Researcher: The target is an H-type lectin domain-containing protein from Terfezia boudieri ATCC MYA-4762: MSTGQEFSLSLKVDSGTWSTENVRDGHPVGKTEGRILFSQKFTSVPTVIVSLTSADVSKEFNFRLKVFASHVNLEGFTVHANSWADTKIHSCGVSWLAIGH

The starting antibody Fv, with heavy (HC) and light (LC) chains each numbered sequentially, is: VH: QVQLQQSGPELEKPGASVKISCKASGYTFTDYDMNWVKQSHGKSLEWIGLIRPAYGDTSYNQKFRGKATLTVDKSSSTAYMDLLSLTSEDSAVYFCARDEFLGTVLAYWGSGTPVTVSS VL: DIELTQSPAIMSASPGEKVTMTCSASSSVDYVHWYQQKSGTSPKRWIYDTSNLASGVPGRFSGSGSGNSYSLTISSVEAEDDATYYCQQFSGDKYTFGSGTKVEIK

A model of the two together, with the target as the first chain:
Amino acid sequence: MSTGQEFSLSLKVDSGTWSTENVRDGHPVGKTEGRILFSQKFTSVPTVIVSLTSADVSKEFNFRLKVFASHVNLEGFTVHANSWADTKIHSCGVSWLAIGH
Amino acid sequence: QVQLQQSGPELEKPGASVKISCKASGYTFTDYDMNWVKQSHGKSLEWIGLIRPAYGDTSYNQKFRGKATLTVDKSSSTAYMDLLSLTSEDSAVYFCARDEFLGTVLAYWGSGTPVTVSS
Amino acid sequence: DIELTQSPAIMSASPGEKVTMTCSASSSVDYVHWYQQKSGTSPKRWIYDTSNLASGVPGRFSGSGSGNSYSLTISSVEAEDDATYYCQQFSGDKYTFGSGTKVEIK
Repeated sequence: MSTGQEFSLSLKVDSGTWSTENVRDGHPVGKTEGRILFSQKFTSVPTVIVSLTSADVSKEFNFRLKVFASHVNLEGFTVHANSWADTKIHSCGVSWLAIGH
Repeated sequence: QVQLQQSGPELEKPGASVKISCKASGYTFTDYDMNWVKQSHGKSLEWIGLIRPAYGDTSYNQKFRGKATLTVDKSSSTAYMDLLSLTSEDSAVYFCARDEFLGTVLAYWGSGTPVTVSS
Repeated sequence: DIELTQSPAIMSASPGEKVTMTCSASSSVDYVHWYQQKSGTSPKRWIYDTSNLASGVPGRFSGSGSGNSYSLTISSVEAEDDATYYCQQFSGDKYTFGSGTKVEIK
């Protein structure tokens, strides 16, 4: 007679949005970042993808923008929206997706 | 080779103003933000603010609003900081420091400009 | 605003000793950077993103930590390590520096 134990390795997905307006006082800045917390902890460091969903850009300057994630741990990650040189971004928004266990 | 050459020591009276310069070479001046940092008598460093040279927009530490004004001259690749209404509390070494594109480290620092405000 | 408190403020070490200093944040931060400043000179970028050594930094240096507590370790100090070390963070579009740890090599 065996006792049944369910061993489940379920894939966990978490997602959300973020905007530079969450952390800025409303004027353009070259580097903008924020901390995003997962709705529940992962048990191992998840894979995070960040995708640009909106940008309000100055018509007078060139467009240079990189959105990305860094410092990913079990509880969250740092989202970035960086511009450089003559780029003037009024705001941008991203969607993010985390996949792991 | 990136170099940030700052103007020399300043000795001023209370109530005066001073303008400190930071001449950049070895990189495209308009590609990076220029930061300014105060160091009081070997104590901790305080961030004053930054300027984006391409269009002159600034961001200030609230503590230094009304005290410091940041400008640039793109034709000479030079950043400036004006300190207004000097008091003895403004006596410090002031550094310019250039950032990186994708990081928040201040990668290159000027030689520093000592400012002494005597009564 | 976030405050970074470094400890100890001053320490002495003999060549070959292991040295550890800490940077404590008043609120959780995602990373810190470290600068080395020798007397009469400008700060130099030393460790970035908590644990990455800047170009030219000796392998005896290391950085670690998370949340509210970060550290810089020198596994076996040398005379040229005599300097003040500052941590720094960036959040809310502001740079904040630590109070500094002065390392004196005997």

Modeller: All structures here are computed, so every binding effect is a prediction rather than a measurement.

Researcher: The first step is LC D49L, in CDR-L2, where the aspartate grazes target H71. Does predicted binding rise?

Modeller: No, it falls sharply, and no reliable pose emerges. A polar group may suit this spot, though such slight contact hardly explains the drop.

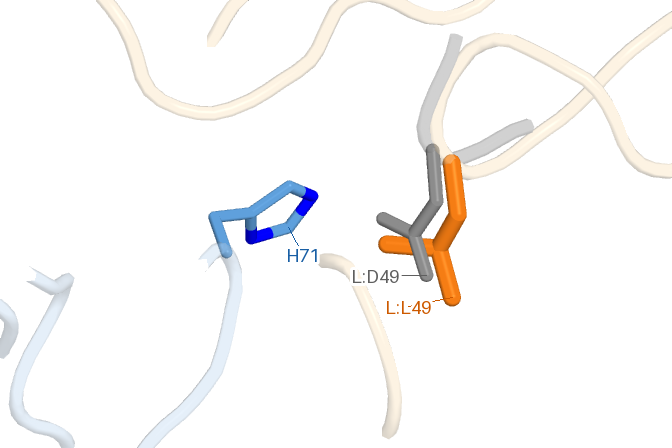
LC D49L overlaid on the parent pose near target H71, with the old side chain gray, the new orange and target residues blue. Throughout, dashed lines are the polar contacts of just the one model drawn; some don't hold up in repeat predictions, and the text doesn't count them.

Researcher: From the unchanged parent sequence, LC D49L/F90I also replaces the CDR-L3 ring resting against target E33. Upgrade or downgrade?

Modeller: A large predicted downgrade, with uncertain docking. D49L does this alone, so we learn little about F90I.

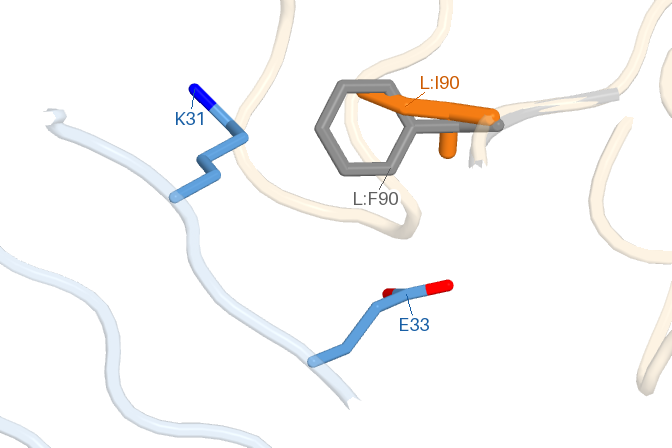
LC F90I overlaid on the parent pose near target K31 and E33.

Researcher: Next is HC D99P/LC D30I. In CDR-H3, D99 forms a salt bridge with target K31. In CDR-L1, D30 forms one with target R35 and hydrogen-bonds to T78. How does the interaction change?

Modeller: It is greatly diminished in the prediction, with no dependable pose. Two charge pairs go and proline may distort the loop, but I cannot separate these effects.

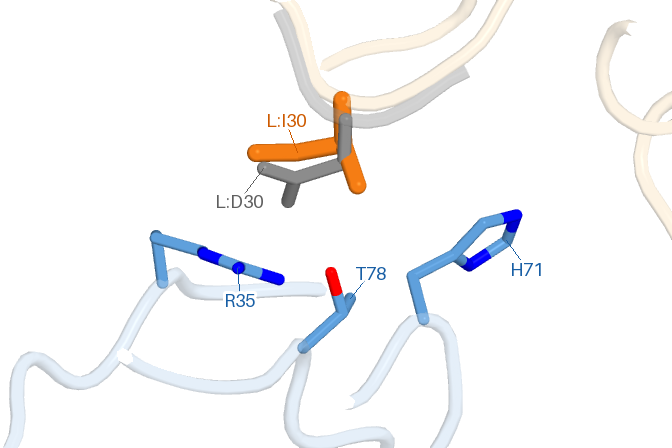
LC D30I beside target R35, H71 and T78.

Researcher: HC R52, in CDR-H2, lies against target W84 and hydrogen-bonds to the S83 side chain and the S83 and T87 backbone. Does R52E hold on as well?

Modeller: No, it is predicted to hold far less well and finds no convincing placement. Glutamate probably fails because it cannot donate hydrogen bonds to backbone carbonyls.

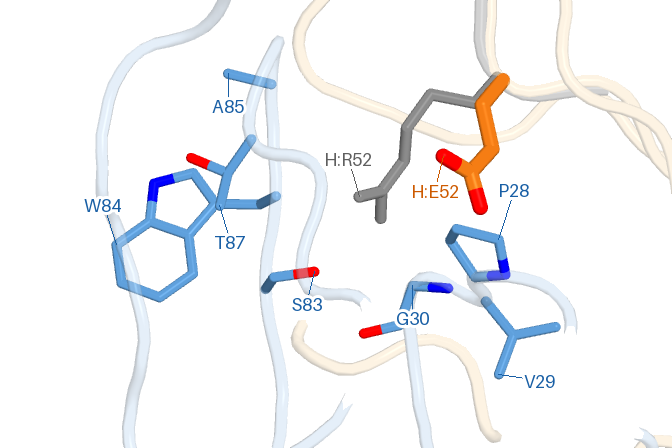
HC R52E overlaid on the parent pose near target S83, W84 and T87.

Researcher: HC Y55, in CDR-H2, nestles against target F61, D86, T87 and K88, bonding to the T87 backbone. Does binding rise with HC Y55N/LC F90R, which also removes the ring beside target E33?

Modeller: No, predicted binding falls steeply, leaving the pose unresolved. Two aromatic surfaces disappear, and either loss could be responsible.

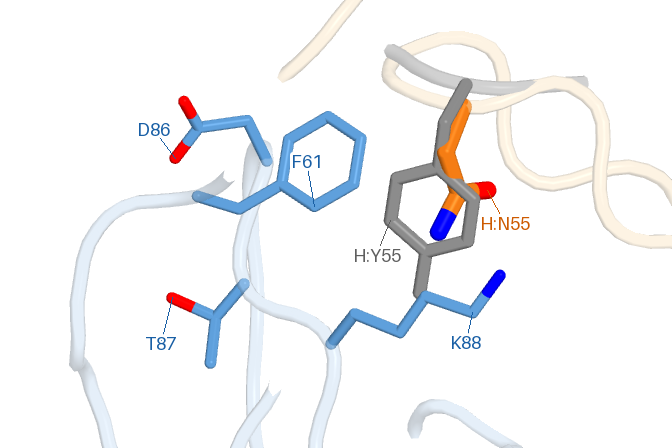
HC Y55N overlaid on the parent pose near target F61, D86, T87 and K88.

Researcher: HC R52V/LC F90N replaces the arginine bonded to target S83 and T87, and that same ring on E33. Is it an upgrade?

Modeller: It is a major computed downgrade, without a trustworthy pose. Valine lacks arginine's reach and hydrogen-bond donors, though F90N may contribute too.

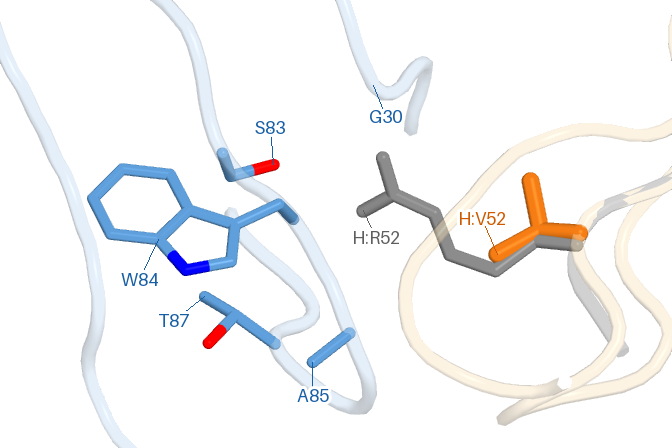
HC R52V overlaid on the parent pose near target S83, W84 and T87.

Researcher: HC S59, in CDR-H2, only brushes target V29. What does S59F do to the interaction?

Modeller: The modelled interaction is much diminished, and no clear pose results. The ring may crowd this edge, but the contacts do not settle it.

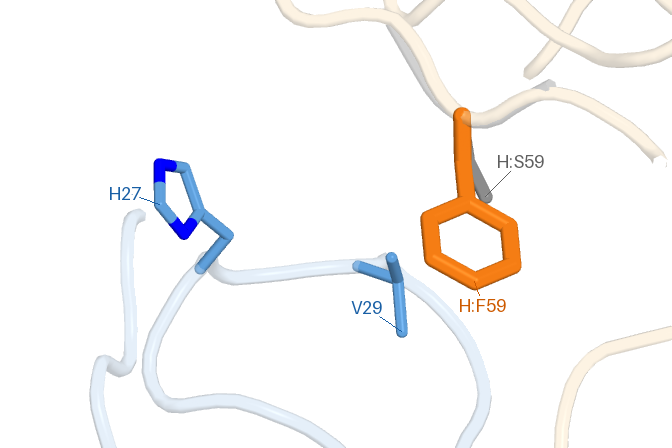
HC S59F beside target H27 and V29.

Researcher: HC R52F/Y55R changes both residues gripping the target's S83 to K88 loop. Does it hold on as well?

Modeller: No, the predicted hold is far weaker and the placement unreliable. A ring and a positive charge remain, but apparently their positions matter. The parent sequence is still the starting one.

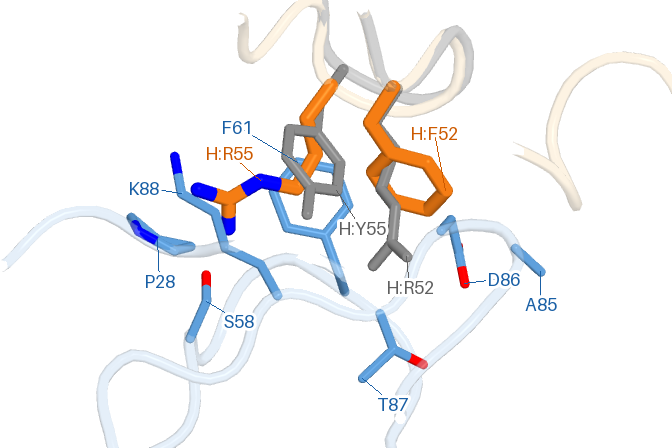
HC R52F/Y55R overlaid on the parent pose near target F61, D86, T87 and K88.

Researcher: HC R52K/G103D changes that loop-binding arginine and a CDR-H3 glycine that skims target K31. Does binding rise?

Modeller: No, predicted binding stays about flat, so the parent sequence stands. K52 loses arginine's hydrogen bonds, and D103 only skims K31. HC Y55 loses packing on target D86 and T87, while HC D31 gains some on A85. Positive charge at 52 may suffice, or D103 may compensate.

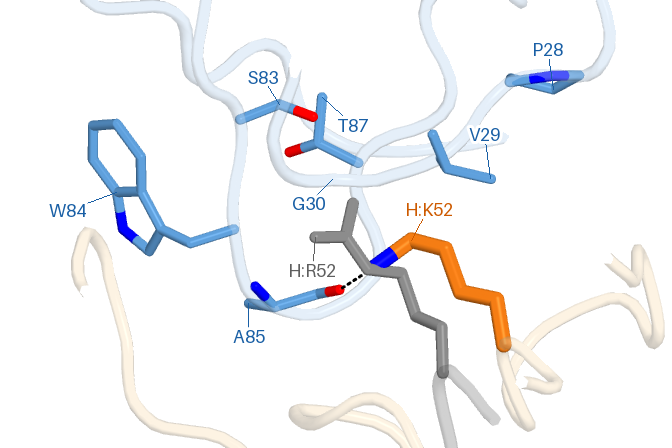
HC R52K near target V29, S83, W84 and T87.

Researcher: Is HC G103N alone, at that glycine near target K31, an upgrade or a downgrade?

Modeller: A predicted upgrade, and it enters the parent sequence. Asparagine still hardly reaches K31, so contacts do not explain the gain. Replacing flexible glycine may steady the loop.

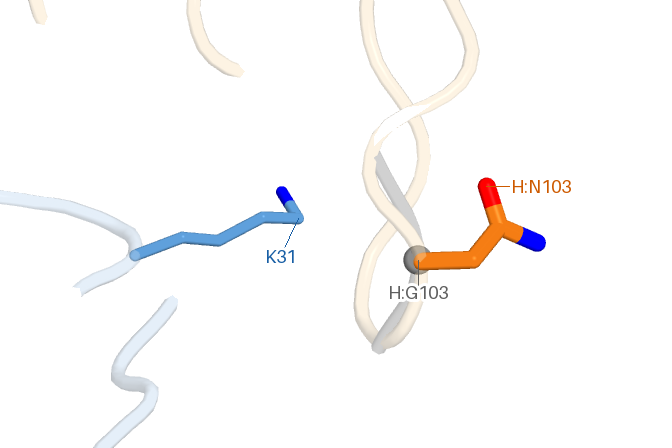
HC G103N beside target K31.

Researcher: Now HC L102Q/LC D30G. The CDR-H3 leucine leans on target K66, while the aspartate touches target H71 and bonds with R35 and T78. How is the interaction altered?

Modeller: It is enhanced in the prediction, and both substitutions carry forward. Q102 hydrogen-bonds to target N82, while G30 retains only faint contact. HC R65 gains a salt bridge to target D25 and LC S28 a hydrogen bond to E75, while LC D49 loses one to H71. Glutamine plausibly suits these polar surroundings, but neither substitution is isolated. The R35 salt bridge appears dispensable here.

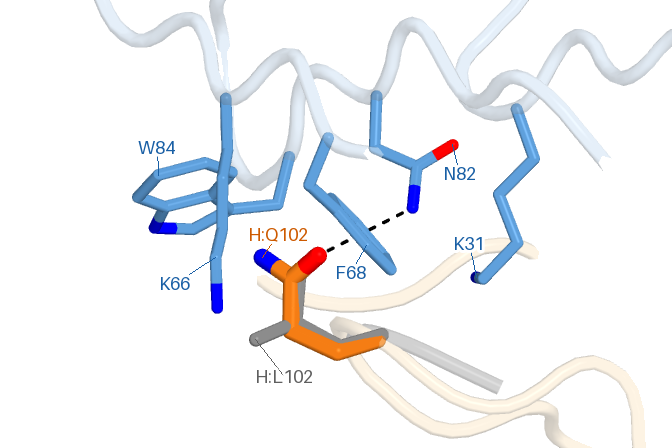
HC L102Q near target K66, N82 and W84.

Researcher: HC Y55 sits against target F61 and D86 to K88. LC Y31, in CDR-L1, packs against target E33 and H71 and hydrogen-bonds to E33. Does HC Y55W/LC Y31A hold on as well?

Modeller: No, it is expected to hold less well and is dropped. W55 keeps tyrosine's contacts and adds a bond to the target's D86 backbone. A31 touches H71 but loses E33, which is the likelier cost, though unproven.

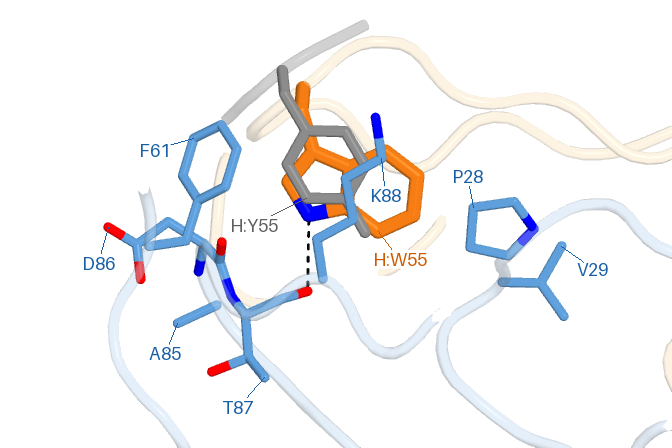
HC Y55W near target F61, D86, T87 and K88.

Researcher: HC A54, in CDR-H2, rests on target D86, and LC V29, in CDR-L1, grazes target R35. Does binding rise after HC A54K/LC V29K?

Modeller: No, computed binding falls heavily, with no credible pose, and neither is kept. Lysine may be too long at 54, or may disturb CDR-L1 and repel R35 at 29.

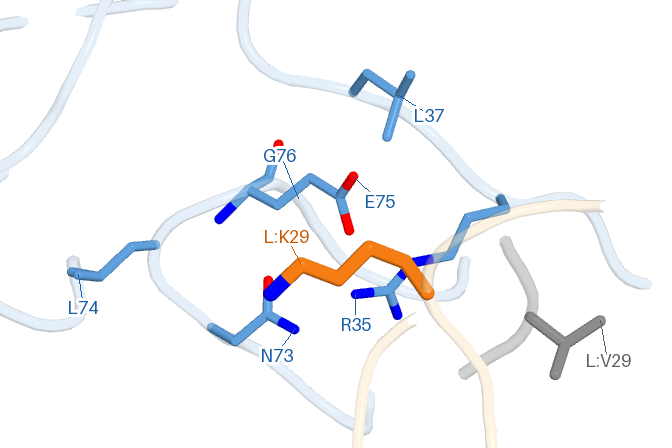
LC V29K overlaid on the parent pose near target R35, L37 and E75.

Researcher: HC N103 lightly touches target K31, and LC S28, in CDR-L1, hydrogen-bonds to target E75. Is HC N103M/LC S28T an upgrade or a downgrade?

Modeller: An upgrade by prediction, and both join the parent sequence. M103 makes a backbone hydrogen bond to K31, while HC E100 loses its own. T28 gives up the E75 bond and brushes target R35 and L37. CDR-H3 may settle more favorably, but the credit cannot be assigned.

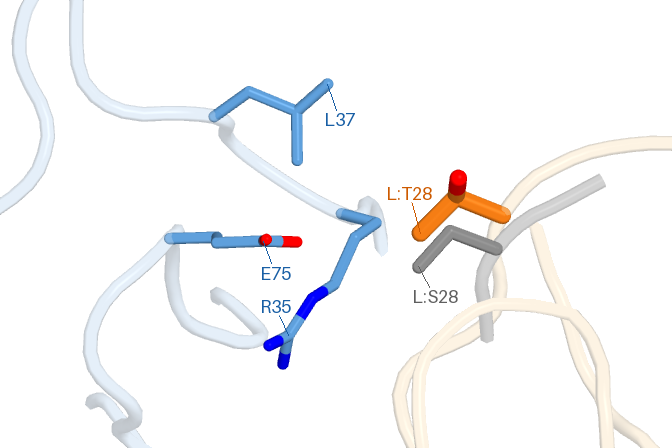
LC S28T near target R35, L37 and E75.

Researcher: HC E100, in CDR-H3, now scarcely touches target K31. How does E100W affect the interaction?

Modeller: The predicted interaction is greatly diminished, so it is dropped. W100 hardly meets K31, and HC M103 loses its bond there, although HC D33 gains one to the target's G30 backbone. The bulk may reshape the loop, or the negative charge may be missed.

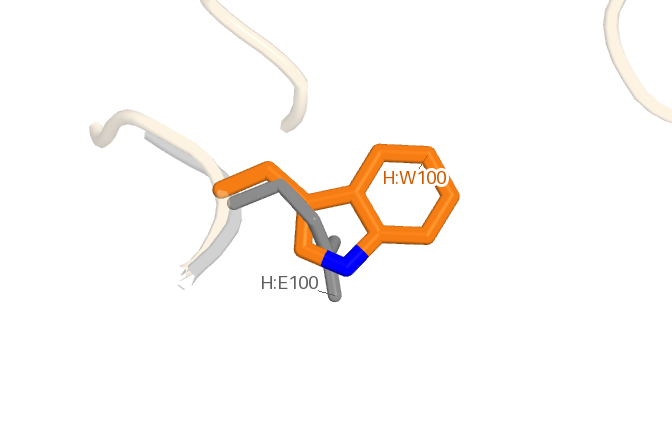
HC E100W, with no target residue close enough to draw.

Researcher: Which design is best overall?

Modeller: The one with HC L102Q/G103M and LC S28T/D30G, predicted to bind far better than the start, with a confidently modelled interface: VH: QVQLQQSGPELEKPGASVKISCKASGYTFTDYDMNWVKQSHGKSLEWIGLIRPAYGDTSYNQKFRGKATLTVDKSSSTAYMDLLSLTSEDSAVYFCARDEFQMTVLAYWGSGTPVTVSS VL: DIELTQSPAIMSASPGEKVTMTCSASSTVGYVHWYQQKSGTSPKRWIYDTSNLASGVPGRFSGSGSGNSYSLTISSVEAEDDATYYCQQFSGDKYTFGSGTKVEIK

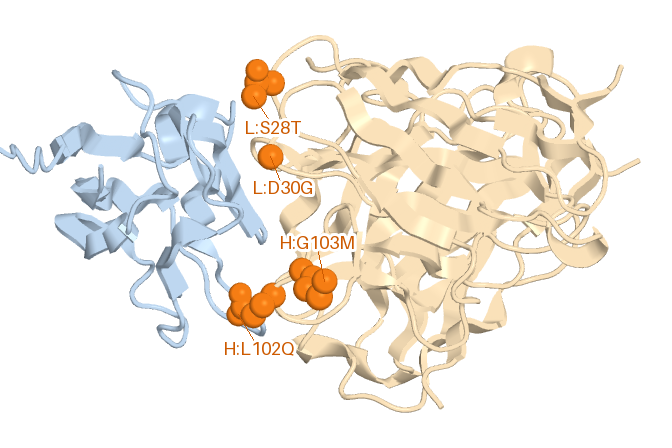
The final complex, with the target pale blue, the binder pale orange and changed side chains as orange spheres.

Researcher: What does this target want from a binder?

Modeller: At its S83 to K88 loop, the predictions favor a positive hydrogen-bond donor at HC 52, small A54, aromatic rings at HC 55 and 101, and acidic HC D57 facing K88. Around target K31, they favor acidic HC D99 and asparagine or methionine over glycine at HC 103, with polar HC Q102 reaching target N82. Target E33 is met by the rings of LC Y31 and F90.

The clearest things to avoid, from single substitutions, are an acid at HC 52, leucine at LC 49, and bulky rings at HC 59 or 100. Preferences drawn from paired substitutions or contacts alone are less certain.